User: The target is a CopG family ribbon-helix-helix protein from Cyanophyceae: MARQRIHVDLTGTRIKPLVERLARFERRSISATIRLLLEEALTARALSGAGPLVAVDQLLCWKSEDLALEADIALERIEAIQDGATPTEEELQKLAPVINLKTDELRKQFSHIEKEQ

The starting design is a 73-residue minibinder: SRRRAIIRRIIADLYEHIRPLVAINLAQVREIKRRSGGGKSPAARRELRRAREPFQEGAQAPLRRIEILEALL

Predicted structure:
Amino acid sequence: MARQRIHVDLTGTRIKPLVERLARFERRSISATIRLLLEEALTARALSGAGPLVAVDQLLCWKSEDLALEADIALERIEAIQDGATPTEEELQKLAPVINLKTDELRKQFSHIEKEQ
Amino acid sequence: SRRRAIIRRIIADLYEHIRPLVAINLAQVREIKRRSGGGKSPAARRELRRAREPFQEGAQAPLRRIEILEALL
């Protein structure tokens, strides 16, 4: 059975340089990197549906300075949390309302990320 | 309604453009931490910030579009 190929036009996007940067960082071929990203995106979509980002990913999208101001948390702690550090309970209580989430739900998501480190 | 369904479709498309970029940024963070023994040195923290900033800057417009569209629902 012949292999099937899909042509994707990336004109006007930033996808190609970002994929090339990631492939270099993880020391994979460009093809393997694209496959991995597609599998991850499709899996995440199947798990979360076609809705908003999971809450921890929403926090990552915030500019660090803006999130620090809105949550009333030190900038250095926000930067650490966005880089994968576990928030304290007080920090969780401050972060959850910023993204309209209950503290318990946000805590659960960070527990999942901590396990995957 | 049909109008609300179209708006929700546009919002979903905006999230799907952002989601893979989040994955790329997290992979960069993971690699920087691996190379620097946990990412705690000033040089590693600077590298982590430089990896994060372009993604966060690029995400602002799509997230603001989503916020505006959600207000129309």

How does it sit on the target?

Reply: It uses two helices. On the first, Y15 and R19 meet the target's G51 to L53 loop, while V22, L26 and K33 reach target D57, L60 and D83, respectively. On the second, R52 forms salt bridges with target E79 and D83, F55 covers target L60 and C61, and Q56 hydrogen-bonds to the nearby target backbone. All structures and binding outcomes here are computed, not measured. Each step makes swaps in the parent, the best binder so far.

User: After R19W+L21K, how well does it bind?

Reply: It is predicted to do less well than before. R19 hydrogen-bonds to the backbone of target G51, which a rigid tryptophan may fail to reach, while L21 has no steady contact. The variant cannot be placed reliably, so the cause is uncertain.

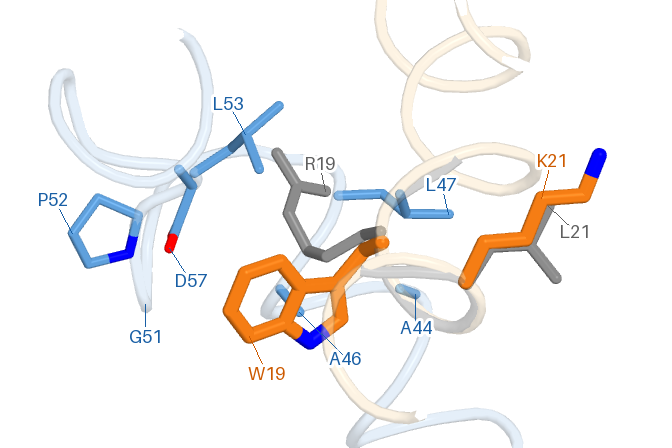
R19W+L21K near target G51, P52 and L53, with old side chains gray, new ones orange and target residues blue. These views use one predicted model apiece and draw its polar contacts as dashes; a bond that most other predictions lack is treated as absent in the text.

User: Would E16S+F55S make it lose grip?

Reply: Yes, its predicted grip loosens, and no dependable pose emerges. E16 has no regular partner, but F55 lies against target L60 and C61. A small, polar serine would plausibly leave that hydrophobic patch exposed.

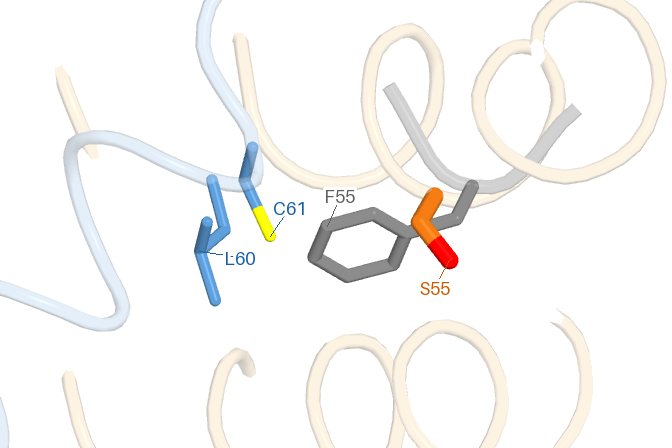
F55S beside target L60 and C61.

User: Is N25Y worse at binding than the parent?

Reply: No, it is predicted to be better, and becomes the parent. N25 only grazes target L60, whereas Y25 hydrogen-bonds to target D83 and the backbone of target Q82. Tyrosine's longer reach likely explains the gain, although the pose also shifts and R19 leaves target L53.

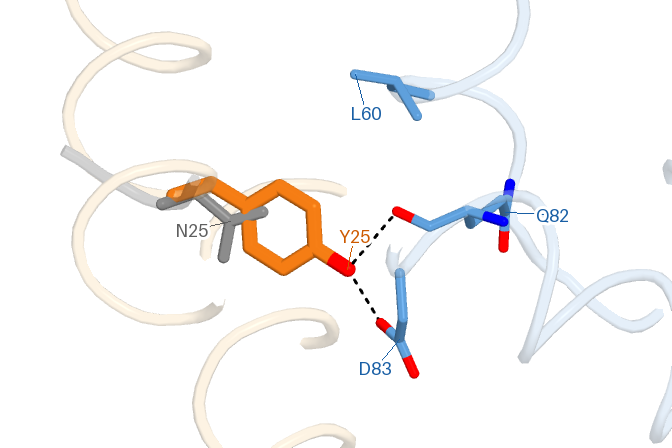
N25Y with target L60, Q82 and D83.

User: Would L26I+R52H+Q56L+L63S leave binding unaffected?

Reply: No, predicted binding drops sharply, with no trustworthy pose. Histidine is probably too short and too weakly charged to replace R52's salt bridges, and leucine lacks Q56's hydrogen-bonding amide. The packing of L26 on target L60 and of L63 on target Q58 and C61 may suffer too.

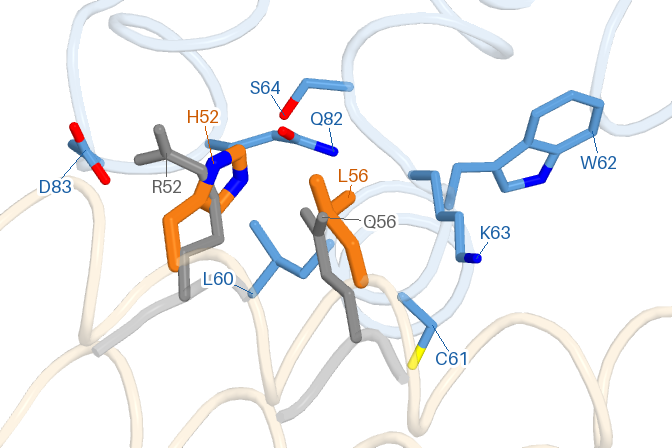
Q56L and R52H laid onto the parent's pose, near target W62, S64, Q82 and D83.

User: How does the binder fare with Y15Q+V22M+F55M+E67P?

Reply: It is predicted to bind less well, and its placement is unclear. The swaps remove the ring of Y15, now against target V54 and bonded to target Q58, and the ring of F55. Methionine could also crowd target D57, where V22 rests, and proline could disturb the second helix.

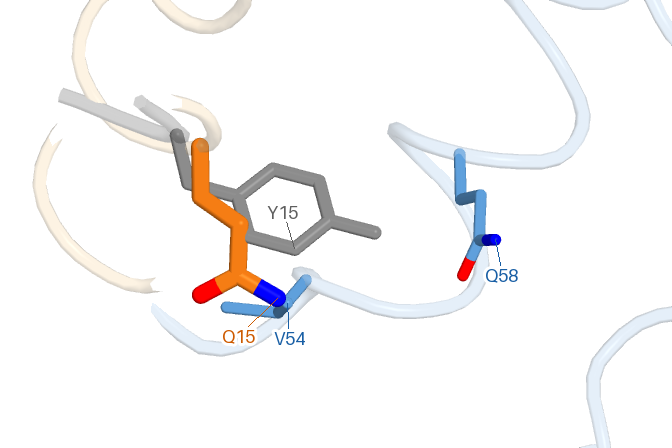
Y15Q laid onto the parent's pose, beside target V54 and Q58.

User: Would V22K+R52H loosen its hold?

Reply: Yes, the modelled hold is far weaker. Lysine might seem a good partner for target D57, but there is no reliable pose to show such a pairing. Losing R52's salt bridges is a likely cause, though the swaps are not separated.

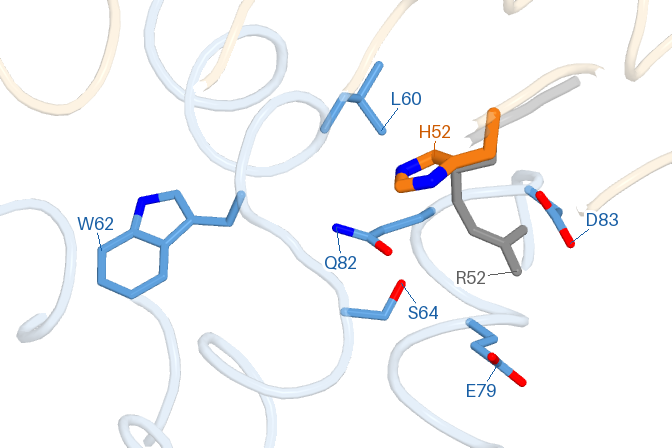
R52H laid onto the parent's pose, among target S64, E79 and D83.

User: Is Q56F+E70T a poorer binder than the parent?

Reply: Yes, far poorer in the prediction, with no settled pose. Q56 bonds to target Q82 and the backbone of target L60 and W62, which a phenyl ring cannot do. E70 only brushes target Q58, making it the lesser suspect.

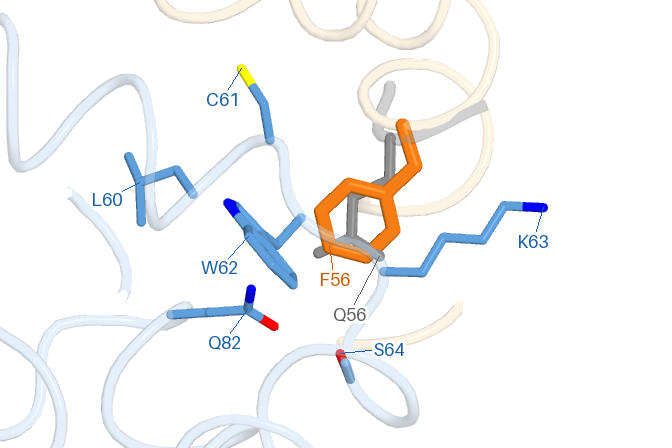
Q56F laid onto the parent's pose, near target L60, W62 and Q82.

User: Does binding stay the same with H17T+Y25N?

Reply: No, it is expected to drop. H17 has no lasting contact, while Y25N removes the tyrosine that reaches target Q82 and D83. The new pose is uncertain, but the result agrees with the earlier gain from N25Y alone.

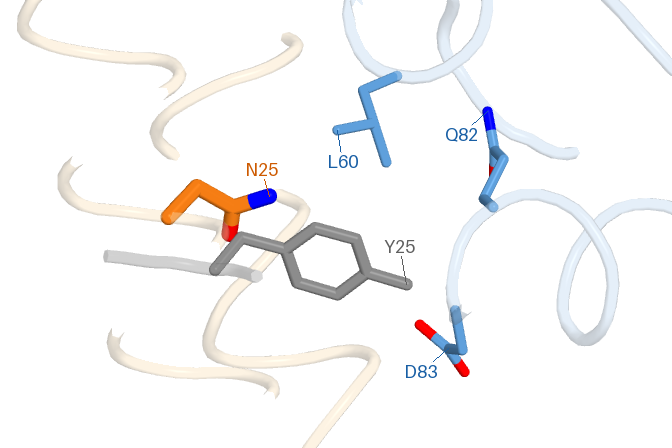
Y25N with target L60, Q82 and D83.

User: How well does it bind after R19K+K33Y+E57T+L63V?

Reply: It is expected to do far less well, and its contacts cannot be read reliably. Threonine cannot keep E57's salt bridge to target K63. K33's bond to the backbone of target D83 and L63's packing are also at risk, whereas R19 only skims target D57 in this parent.

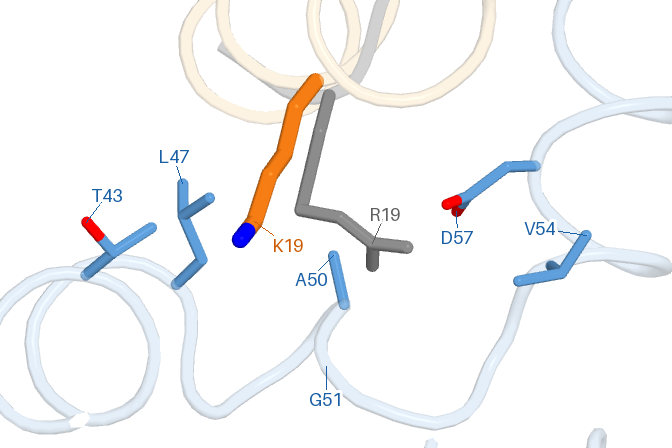
R19K laid onto the parent's pose, near target G51, V54 and D57.

User: If F55N+A59G were made, would it lose grip?

Reply: Yes, the computed grip loosens greatly, leaving no clear pose. F55 and A59 both rest on target C61, so the swaps likely strip nonpolar cover from the same patch. Glycine may also make the helix less stable.

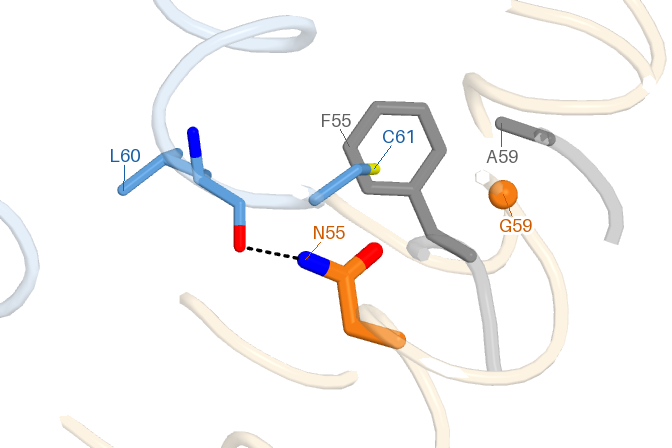
F55N+A59G beside target L60 and C61.

User: Does Q56N+A59G+E67D+E70S bind worse than the parent?

Reply: Yes, it is predicted to be far worse, and its position is unresolved. Asparagine keeps Q56's amide but is a carbon shorter, perhaps too short to reach the target backbone. All the new residues also favor helices less than those they replace.

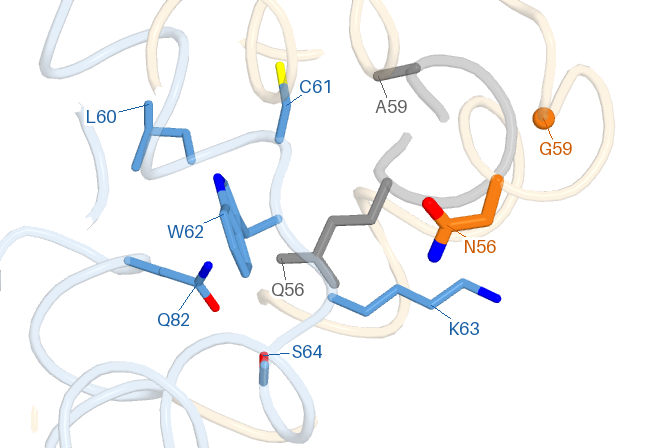
Q56N and A59G laid onto the parent's pose, near target L60, C61 and W62.

User: Is it true that R19V+K33L+L48K+L63Y leaves binding unaffected?

Reply: No, modelled binding falls steeply, without a credible pose. K33 and L48 both meet target D83. Leucine cannot make K33's hydrogen bond, and a lysine at 48 does not appear to compensate, though the other swaps may share the blame.

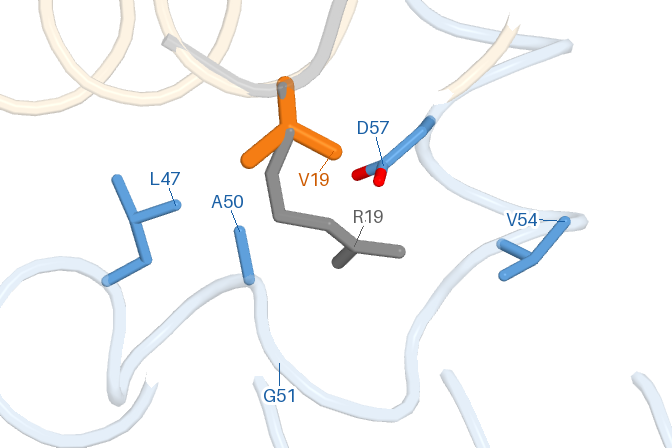
R19V laid onto the parent's pose, near target G51, V54 and D57.

User: After D13L+P20L, how well does it bind?

Reply: It is predicted to do far better, and both swaps carry forward. Neither position holds a steady target contact before or after, so direct contacts do not explain it. The pose shifts, bringing I18 onto target L53 and taking L63 off target C61. Replacing proline and aspartate with helix-friendly leucines may straighten or stabilize the first helix.

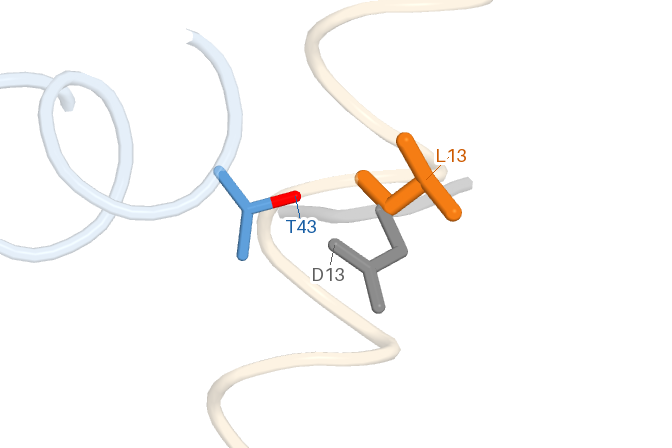
D13L near target T43, with the old binder laid onto the new pose.

User: Would S41T+E53R+E57D+R65E weaken its grip?

Reply: No, the predicted grip tightens, making this the parent. D57 on the binder keeps E57's salt bridge to target K63, and the other swapped positions have no consistent partner. Elsewhere, Y15 gains contact with target G51 and Q56 bonds to target S64. The benefit may be indirect, and no single swap can be credited.

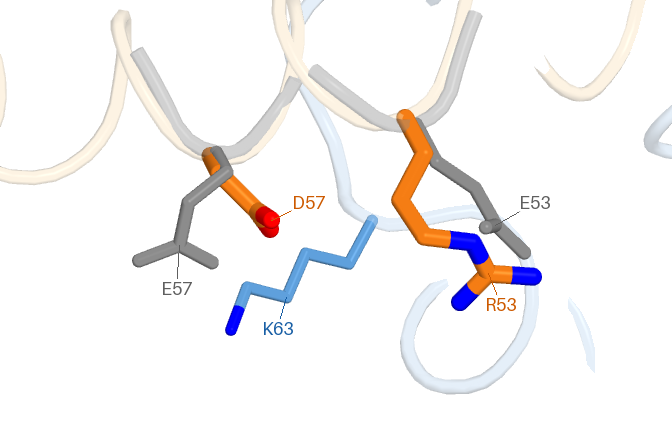
E57D and E53R with target K63.

User: Is R9A+L48M+R50A+Q60H worse than the parent?

Reply: Yes, far worse by prediction. Q60 bonds to the backbone of target C61 and leans on target K63, and histidine keeps neither contact. M48 still touches target D83, and the alanines replace arginines without steady partners. Although L63 regains target C61, Y25 loses its bond to target Q82, Q56 its bond to target S64, and E16 its contact with target A46. A thinner hydrogen-bond network likely contributes.

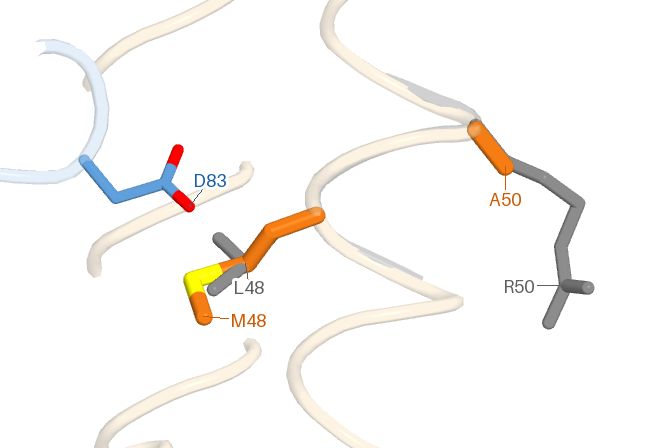
L48M and R50A with target D83.

User: Would R52N leave binding unchanged?

Reply: No, computed binding drops greatly, and no convincing pose remains. This swap isolates R52, which bonds to target S64, lies along target Q82 and pairs with target E79 and D83. A short, neutral asparagine presumably lacks both the reach and the charge for this acidic site.

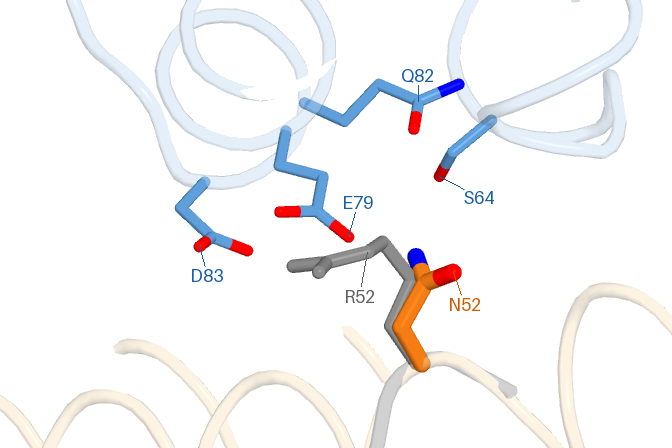
R52N laid onto the parent's pose, among target S64, E79, Q82 and D83.

User: How well does A12I+L13F+E16Q+F55W bind?

Reply: It is expected to do far less well than the parent. There, A12, L13 and E16 gather around target A46, with L13 now also touching target T43. Larger side chains at 12 and 13 may not fit, and tryptophan may crowd target L60 and C61, but no firm pose confirms either idea.

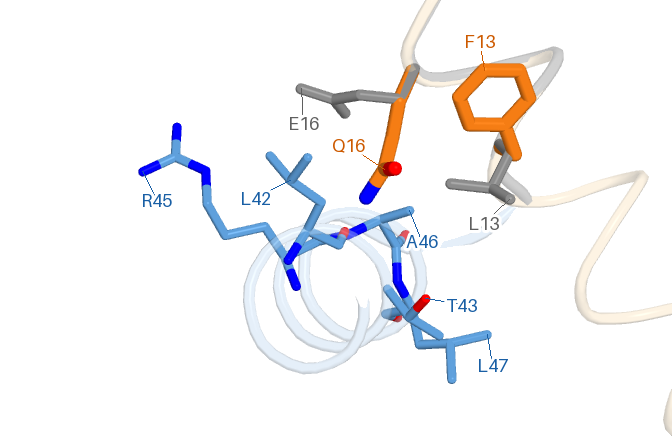
E16Q and L13F laid onto the parent's pose, near target L42, T43 and A46.

User: Would the binder lose its hold with A12D+Y25M+R52K+Q56I?

Reply: Yes, its hold is expected to be much weaker, and its placement is doubtful. Methionine and isoleucine cannot reproduce the hydrogen bonds of Y25 and Q56. Lysine keeps R52's charge but lacks its broad bonding group, and aspartate would put a charge against nonpolar target A46.

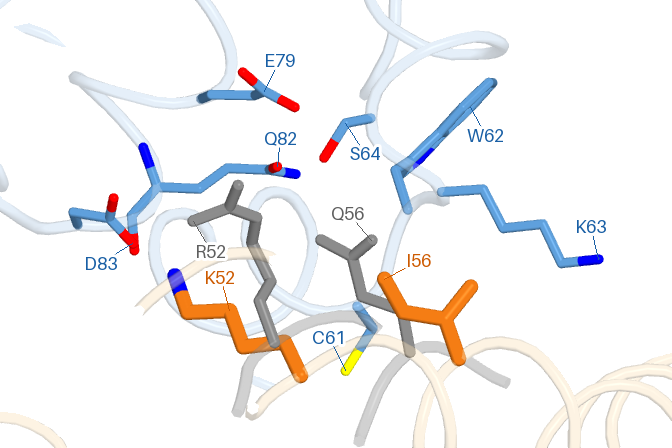
Q56I and R52K laid onto the parent's pose, near target W62, S64, E79 and D83.

User: Is V22R+R52N worse at binding than the parent?

Reply: Yes, it is modelled as far worse, with no well-defined pose. R52N alone already causes a large predicted loss, and an arginine near target D57 does not rescue it. What V22R does by itself remains unknown.

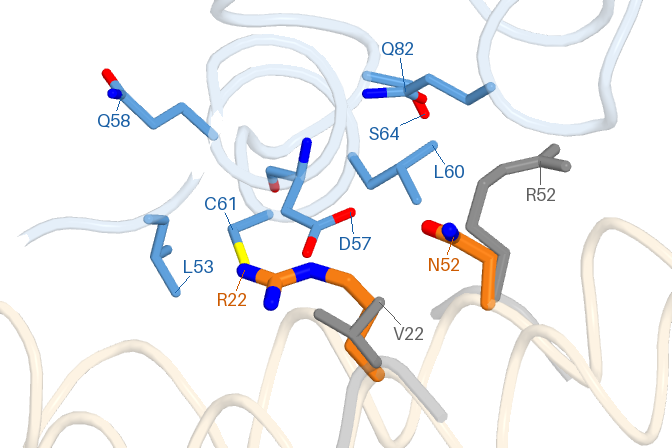
V22R+R52N laid onto the parent's pose, near target D57, S64 and Q82.

User: Which design is best overall?

Reply: The one carrying D13L+P20L+N25Y+S41T+E53R+E57D+R65E: SRRRAIIRRIIALLYEHIRLLVAIYLAQVREIKRRSGGGKTPAARRELRRARRPFQDGAQAPLREIEILEALL

It is predicted to bind far better than the start, with a confidently modelled interface.

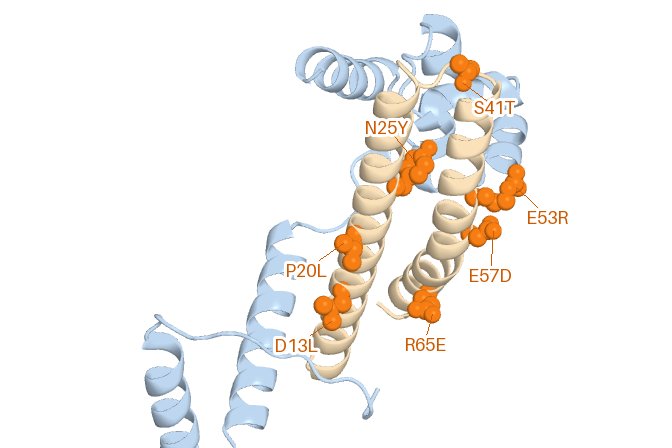
The whole final complex, with the target pale blue, the binder pale orange and side chains that differ from the start as orange spheres.

User: What does this target want from a binder?

Reply: The predictions favor long side chains that donate hydrogen bonds around target E79, Q82 and D83. Arginine at 52 and tyrosine at 25 have the clearest support, each from a single swap. K33 adds a backbone bond there, while R45 and R49 pair with target E76 and E79.

Along target L60 to S64, they favor glutamines at 56 and 60 for backbone bonds, an acidic residue at 57 facing target K63, and nonpolar cover from L26, F55 and A59. That evidence is less direct, coming from contacts and combined swaps. On the first helix, the favored design sets a small A12 against target A46 and Y15, I18 and R19 against the target's G51 to L53 loop, with leucines at 13 and 20 that may steady the helix.

The predictions argue against shortening or neutralizing R52, trading away the amide or reach of Q56, and replacing the rings at 25 and 55. They also suggest avoiding extra bulk near target A46, and proline or glycine substitutions within the binding helices.